Mutating a minibinder against the YcgL domain-containing protein ACICU_01724

The target is the YcgL domain-containing protein ACICU_01724 from Acinetobacter baumannii.

Target sequence: MHCDIYRSSKKDEMYIYIARPNYPDETEQADPFEKVPEAVLQAFGRATFVMHLELAPTRKLARVNVLHVLDSLQTKGFFIQMPPEGLINPNAVEPEGLRGA

Starting binder sequence: SKSKQELMNEMVMDLIKNIDDDKKLDKIFKKYMKKFNEEDEKELVRQMKIALQDEELKKLMKIFKKYAKNQ

This is the structural model for those sequences.
């Protein structure tokens, strides 16, 4: 499965993975964030493209379990990688909008 | 700029595929690093941090530093 990874303007270690079901037919689609809830996008801030990555169940990733990423991409079309500290904050899960400021 | 992004993605995918072969890793860095400036090198590190496990990243950073100084 292919995805594109974007970096958050609000936190350097926060990333969003966006499924690319049409790879390699062409480049980015009109709205890569179409399936991402508005509250998540507001918490994420401006998105800066980082890289494309092909994921498989046997692929090892530095900070996330690839099986969790694949599941999220298949079911929701996106995956949020929180900074290590942010992953233990239950109020940061899909949130009631902007967590911060 | 877009072509640099493609080269960088190719490099990272090649590194992942060959992560257990130190000779190939060295050749991959030698091949691609001559095409990158300092800003590209920073972006490459960001991509490696996402794509590789911490142990593998440690190994690759050692090779990276060997070639980054030869720009």
């Amino acid at each position: 499965m292919h995805c594109d990874i974007y970096r958050s303007s609000k936190k350097d270690e926060m990333y969003i993975y966006i499924a690319r079901p049409n790879y390699p037919d062409e480049t980015e689609q009109a709205d890569p964030f179409e399936k991402v809830p508005e509250a998540v996008l507001q918490a994420f801030g401006r998105a800066t493209f980082v890289m494309h990555l092909e994921l498989a169940p046997t692929r090892k990733l530095a900070r996330v379990n690839v099986l969790h990423v694949l599941d999220s991409l298949q079911t929701k079309g996106f995956f949020i990688q929180m900074p290590p500290e942010g992953l233990i904050n239950p109020n940061a899960v899909e949130p009631e909008g902007l967590r911060g400021a | 700029s877009k072509s640099k992004q493609e080269l960088m993605n190719e490099m990272v995918m090649d590194l992942i595929k060959n992560i257990d072969d130190d000779k190939k890793l060295d050749k991959i860095f030698k091949k691609y690093m001559k095409k990158f400036n300092e800003e590209d090198e920073k972006e490459l590190v960001r991509q490696m941090k996402i794509a590789l496990q911490d142990e593998e990243l440690k190994k690759l950073m050692k090779i990276f530093k060997k070639y980054a100084k030869n720009q």

Every structure here is modeled, and every verdict on binding is a prediction drawn from the modeled interface rather than a measurement.

What happens on changing the binder's Gln53 to Tyr, in the loop between helices 3 and 4? The mutation is computed to be neutral, so the starting design remains the baseline, the best design so far and the parent of the next mutant. Gln53 rests against target Lys60. The larger aromatic tyrosine cannot be placed reliably, so the contacts do not explain the tie.

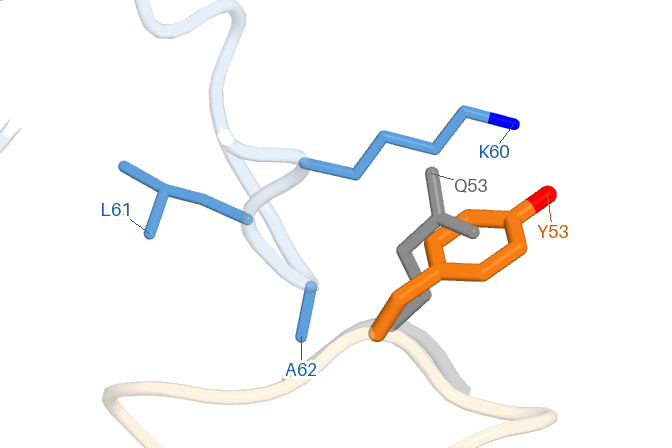
Gln53 to Tyr with target Lys60, Leu61 and Ala62, showing the old side chain in gray, the new one in orange and target residues in blue. Here and below, any dashes link polar atoms that lie close in one sampled model; some don't hold up in repeat predictions, and the text doesn't count them.

How does Gln47 to Met, in binder helix 3, fare? It is computed to be slightly favorable and becomes the baseline. Gln47 hydrogen-bonds to the backbone of target Val50 and lies against target Met51; methionine keeps only the latter contact. Target Met51 also trades binder Ile50 for binder Ala51 as a neighbor. A flexible, nonpolar side chain may suit this hydrophobic patch well enough to offset the lost bond.

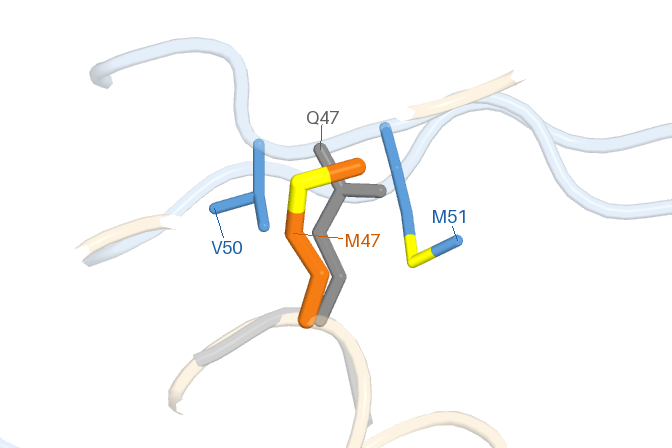
Gln47 to Met, with target Val50 and Met51.

What does Asn9 to Gln do in binder helix 1? The computed effect is unfavorable, and the baseline stands. Asn9 touches target Met51 and His52 and hydrogen-bonds to the histidine's backbone. Glutamine carries the same amide one carbon farther out, which may misplace it in this version of the binder, though the mutant's model is too uncertain to tell.

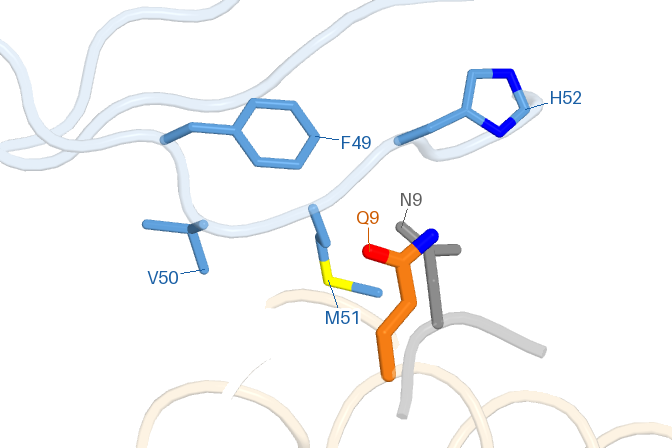
Asn9 to Gln, with target Phe49, Val50, Met51 and His52.

What if the binder takes both Leu52 to Asp, in the loop, and Asp54 to Leu, in helix 4? The pair is computed to be unfavorable and is dropped. In the baseline, Leu52 shares a backbone-to-backbone hydrogen bond with target Ala62, and Asp54 forms a salt bridge with target Arg63. Moving the charge may unsettle this stretch, but the mutant has no dependable placement and neither mutation can be blamed alone.

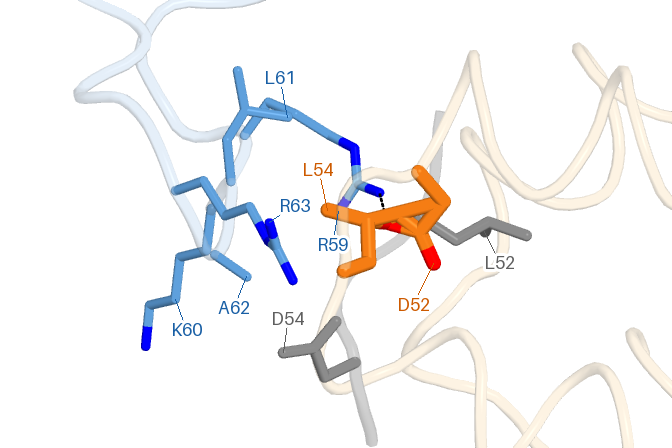
Leu52 to Asp and Asp54 to Leu, with the target stretch from Arg59 to Arg63.

How does Met47 to Ile, in binder helix 3, compare? This mutant is computed to be unfavorable, so Met47 stays. Methionine lies against target Met51, while isoleucine's position is unresolved. Both are hydrophobic, which suggests that shape matters: isoleucine branches near the backbone and lacks the flexible reach of either methionine or the original glutamine.

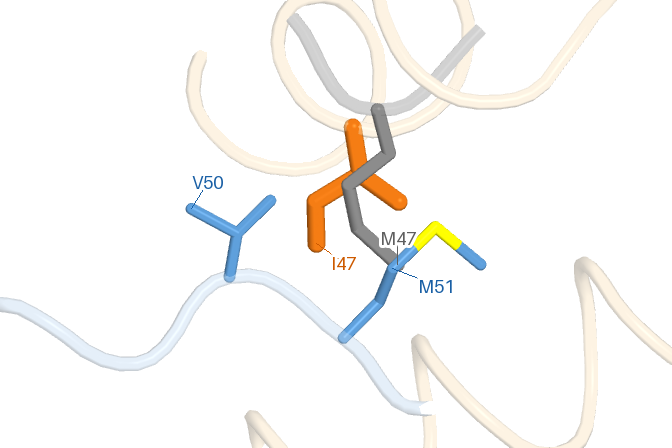
Met47 to Ile, with target Val50 and Met51.

What comes of Glu56 to Asp in binder helix 4? It is computed to make little difference, and the baseline keeps Glu56. The shorter acid loses the salt bridge to target Arg59. Elsewhere, binder Gln5 lets go of target Phe49 and Val50, binder Ala51 leaves target Met51, and binder Met47 gains target Val50. These contacts do not readily explain why the losses cost so little.

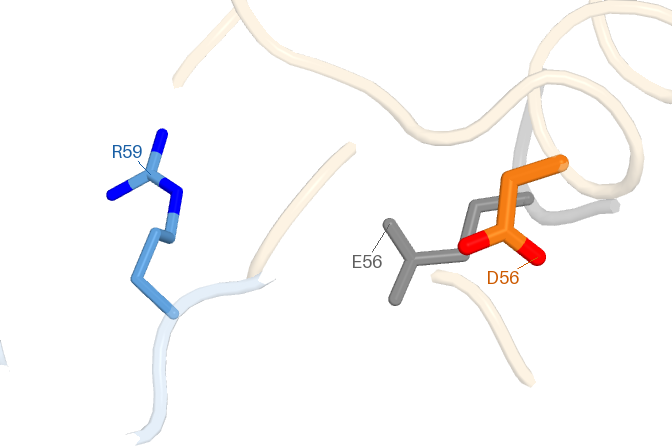
Glu56 to Asp, with target Arg59.

What about Leu7 to Ile in binder helix 1, together with Leu52 to Phe in the loop? The computed result is neutral, and neither is carried forward. Position 7 has no lasting contact with the target in either form. Phe52 only grazes target Arg59, Lys60 and Ala62, where Leu52 has its backbone bond to Ala62, and binder Ala51 slips off target Met51. The aromatic ring seems to find little to settle against.

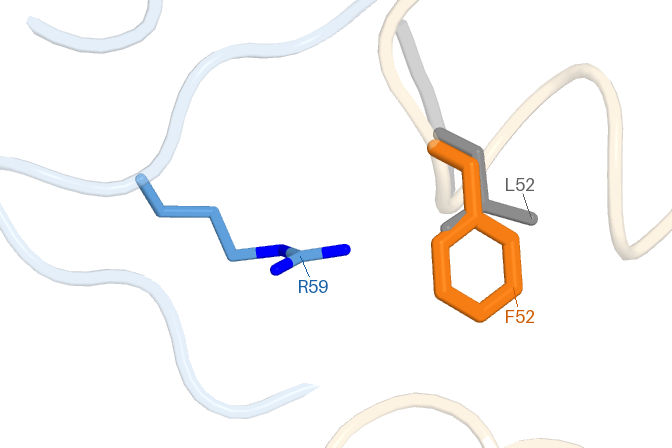
Leu52 to Phe, with target Arg59.

How does the binder respond to Gln5 to Trp in helix 1? The mutation is computed to be unfavorable and is set aside. Gln5 does two jobs, leaning on target Phe49 and hydrogen-bonding to the backbone of target Val50. Tryptophan yields no trustworthy arrangement; its bulky ring probably cannot reproduce the amide's bond to the strand.

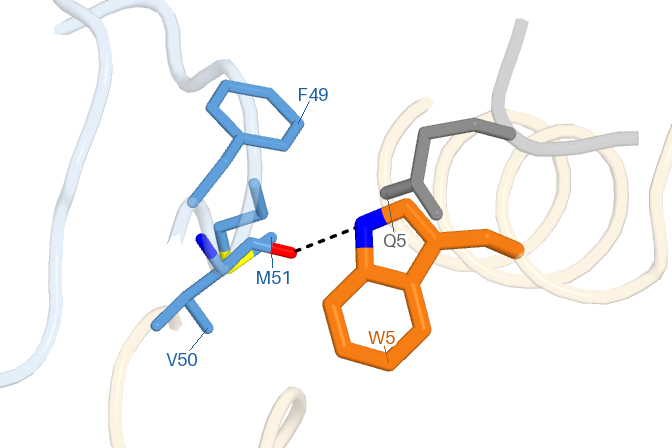
Gln5 to Trp, with target Phe49, Val50 and Met51.

What happens when Asn9 to Gln, in binder helix 1, is paired with Asp54 to Lys, in helix 4? The combination is computed to be strongly favorable, and both mutations enter the baseline. Gln9 keeps asparagine's contacts with target Met51 and His52, including the bond to the backbone. Lys54 gives up the salt bridge to target Arg63 and merely brushes target Ala62.

The surrounding interface shifts as well. Binder Met47 gains target Val50, binder Ile50 regains target Met51 as binder Val12 loses it, and binder Lys49 approaches the similarly charged target Arg63. The binder may be seating itself better on the hydrophobic patch. Since Gln9 alone is computed to be unfavorable, it cannot take sole credit.

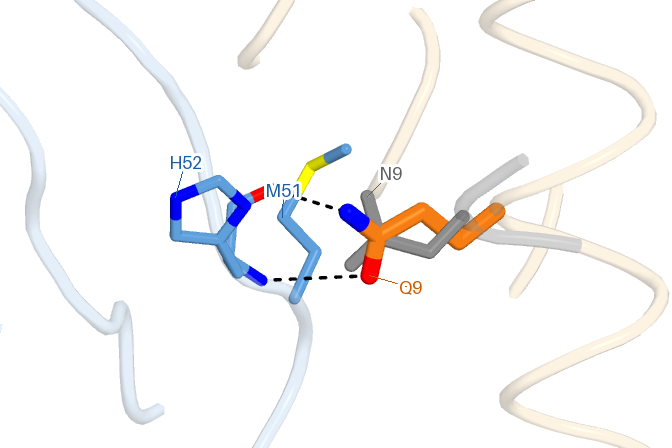
Asn9 to Gln, with target Met51 and His52.

What is the effect of Glu43 to Gln in binder helix 3? It is computed to be roughly neutral, leaving Glu43 in place. The salt bridge to target Arg7 gives way to hydrogen bonds with the backbone of target Phe49 and Val50. Both Gln43 and binder Ile50 come to rest on that valine, while binder Gln9 loses its packing against target His52. One set of polar contacts appears to compensate for the other.

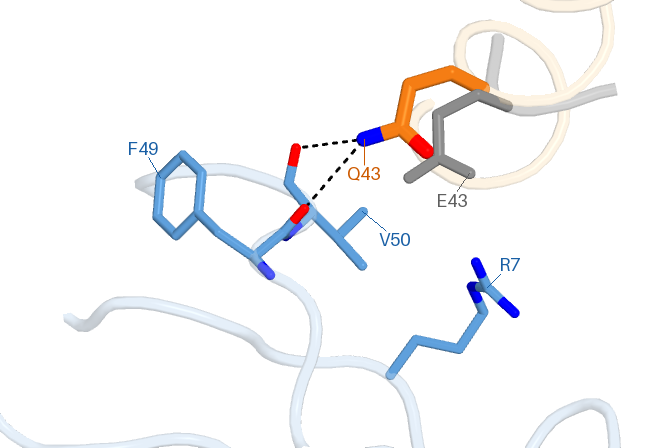
Glu43 to Gln, with target Arg7, Phe49 and Val50.

How do Gln5 to Phe and Ile16 to Asp, both in binder helix 1, fare together? They are computed to be strongly unfavorable, and neither is kept. Phenylalanine cannot make Gln5's side-chain hydrogen bond to target Val50, and aspartate lacks the nonpolar bulk that Ile16 sets against target Arg59. An acid might seem a natural partner for arginine, but no reliable structure emerges, and either mutation could be responsible.

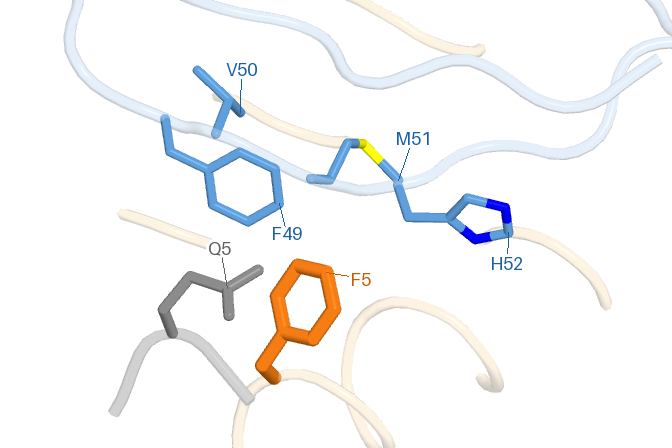
Gln5 to Phe, with target Phe49, Val50, Met51 and His52.

What if the binder changes Gln9 to Asn while keeping Lys54? The computed effect is strongly unfavorable, so Gln9 remains. Asparagine still touches target Met51 and bonds to the backbone of target His52, but no longer nestles against that histidine. Binder Ile50 moves from target Met51 to Val50, binder Val12 returns to that methionine, binder Lys49 leaves target Arg63, and binder Ala51 loses its hydrogen bond to target Arg59.

Lys54 alone therefore does not account for the earlier gain either. Glutamine is predicted to hurt alongside Asp54 and help alongside Lys54, suggesting that these binder positions jointly set how the helices sit on the target.

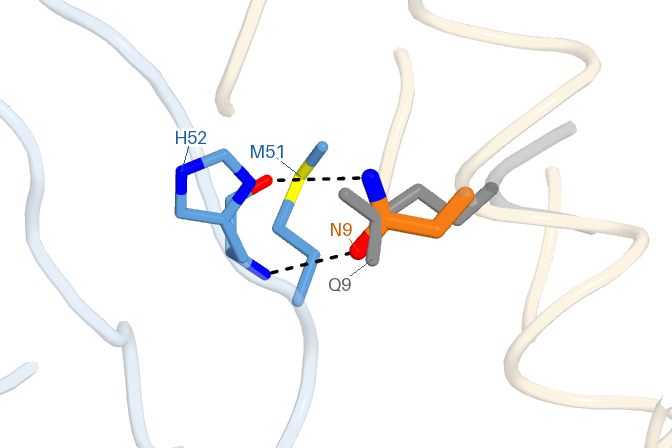
Gln9 to Asn, with target Met51 and His52.

What does Ala51 to Glu do at the end of binder helix 3? It is computed to be strongly unfavorable and is discarded. Ala51 tucks against target Met51 and Leu53 while its backbone hydrogen-bonds to target Arg59. The mutant's placement is uncertain, but a longer, charged side chain would plausibly crowd this nonpolar spot and be costly to bury.

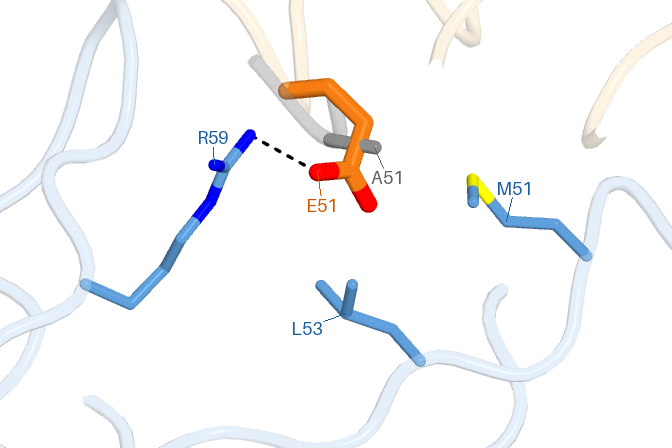
Ala51 to Glu, with target Met51, Leu53 and Arg59.

How about Glu39 to Lys in binder helix 3, with Gln53 to Ser in the loop? This mutant is computed to be unfavorable, and the baseline is unchanged. Neither residue at position 39 holds a target contact. Gln53 now lies along target Arg59 and Lys60, whereas serine keeps only Lys60, adding a backbone-to-backbone hydrogen bond to it. Binder Ile50 also loses target Met51. Lost packing may outweigh the new bond, though the charge reversal could contribute.

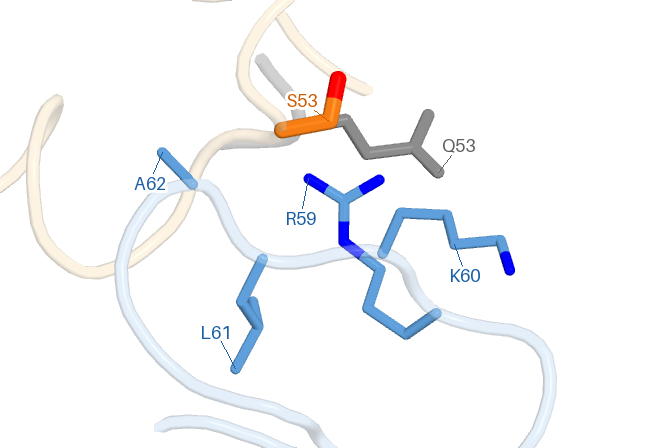
Gln53 to Ser, with target Arg59, Lys60, Leu61 and Ala62.

What follows from Gln5 to Val in binder helix 1? The change is computed to be unfavorable, so Gln5 stays. Valine still touches target Phe49 but cannot hydrogen-bond to the backbone of target Val50. Packing also lapses between binder Gln9 and target His52, and between binder Ala51 and target Leu53. With tryptophan faring poorly too, the likely requirement here is glutamine's amide.

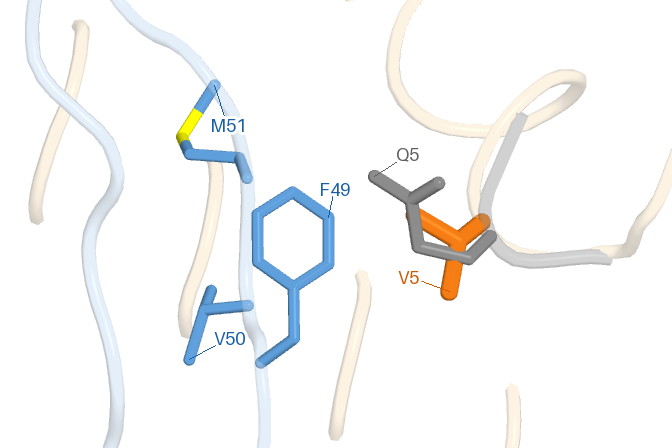
Gln5 to Val, with target Phe49, Val50 and Met51.

How does Met13 to Ser, in binder helix 1, turn out? It is computed to be unfavorable and is not retained. Met13 only skims target Met51, His52 and Leu53, yet with the small, polar serine those contacts fade and binder Ala51 loses target Leu53. Methionine may support the neighboring hydrophobic packing more than its light touch suggests.

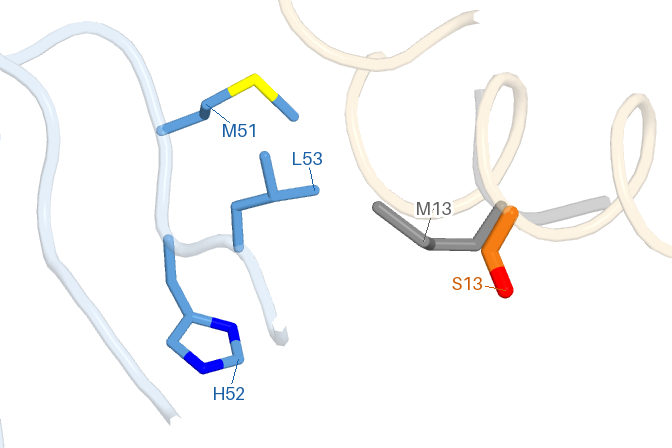
Met13 to Ser, with target Met51, His52 and Leu53.

What results from Glu43 to Leu in binder helix 3, plus Leu52 to Asp in the loop? The computed outcome is strongly unfavorable, and both are dropped. Leucine cannot form Glu43's salt bridge with target Arg7 or the hydrogen bonds that glutamine offers instead. Aspartate may disturb the loop's backbone bond to target Ala62. The new arrangement is doubtful, and the two effects cannot be separated.

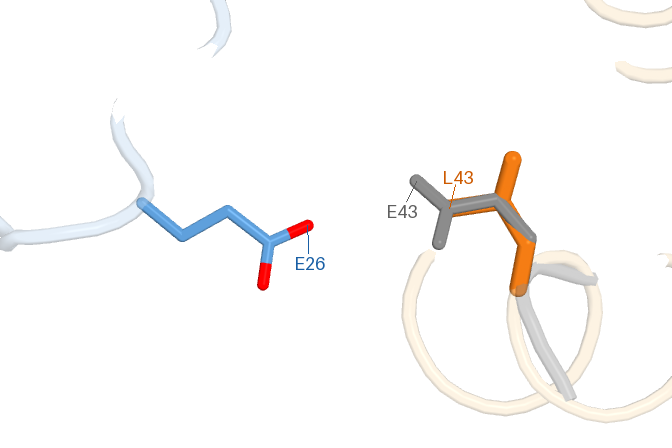
Glu43 to Leu, with the old binder laid onto the new pose and target Glu26 drawn.

What happens with Ile16 to Tyr in binder helix 1 and Met47 to Asn in helix 3? Together they are computed to be strongly unfavorable, so the baseline holds. Ile16 rests on target Arg59, and Met47 covers target Val50 and Met51. Tyrosine may be too bulky, or asparagine too short and polar, but the mutant has no credible bound structure to distinguish these explanations.

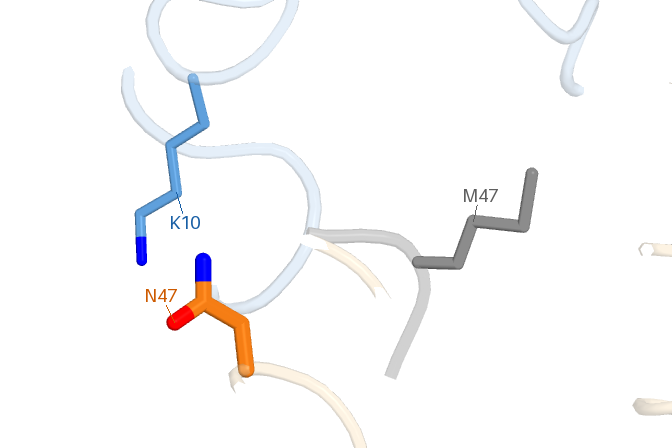
Met47 to Asn, with the old binder laid onto the new pose and target Lys10 drawn.

How does Leu25 to Val, in binder helix 2, fare? It is computed to be slightly favorable and joins the baseline. Neither side chain keeps up any contact with the target, so the interface does not explain the gain. A subtle change in how the binder's own helices pack is one possibility.

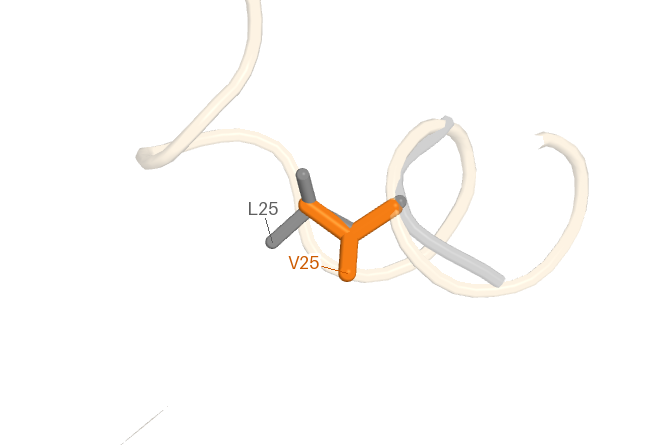
Leu25 to Val, with no target residue close enough to be drawn.

The best design overall carries Asn9 to Gln, Leu25 to Val, Gln47 to Met and Asp54 to Lys. It is computed to be far more favorable than the start, and its interface is predicted with confidence.

Final binder sequence: SKSKQELMQEMVMDLIKNIDDDKKVDKIFKKYMKKFNEEDEKELVRMMKIALQKEELKKLMKIFKKYAKNQ

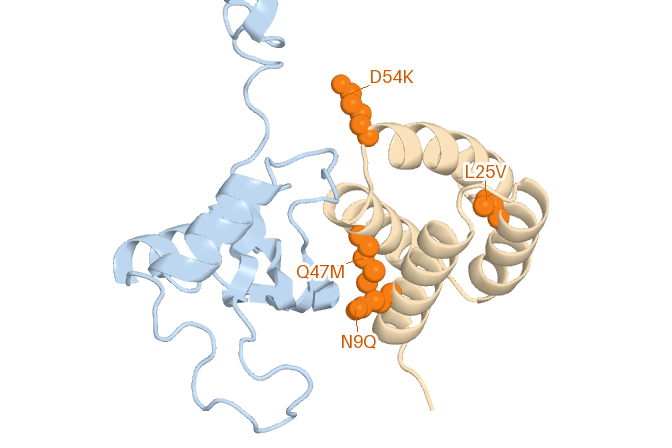
The whole final complex, with the target in pale blue, the binder in pale orange and side chains that differ from the start as orange spheres.

The predictions favor a binder that meets the target strand from Phe49 to Leu53 with both hydrogen bonds and nonpolar packing. Glutamines at binder positions 5 and 9 bond to the strand's backbone, with Gln9 favored when Lys54 accompanies it. The binder's flexible Met47, hydrophobic Ile50 and small Ala51 gather around target Met51, apparently supported by binder Met13, and Ile50 also reaches target Ile5 and Tyr15.

Along the target loop, the favored design bonds the backbones of binder Ala51 and Leu52 to target Arg59 and Ala62, respectively, and sets binder Ile16 and Gln53 against that arginine. Binder Glu43, Lys49 and Glu56 form salt bridges with target Arg7, Glu13 and Arg59, in that order, although glutamine at 43 and aspartate at 56 are each computed to serve about as well.

The predictions argue against valine or tryptophan at binder position 5, serine at 13, branched isoleucine at 47 and glutamate at 51. Aspartate at 52 is also suspect, though it appears only in double mutants. Above all, they favor keeping binder Gln9 and Lys54 together, since neither delivers the computed gain without the other.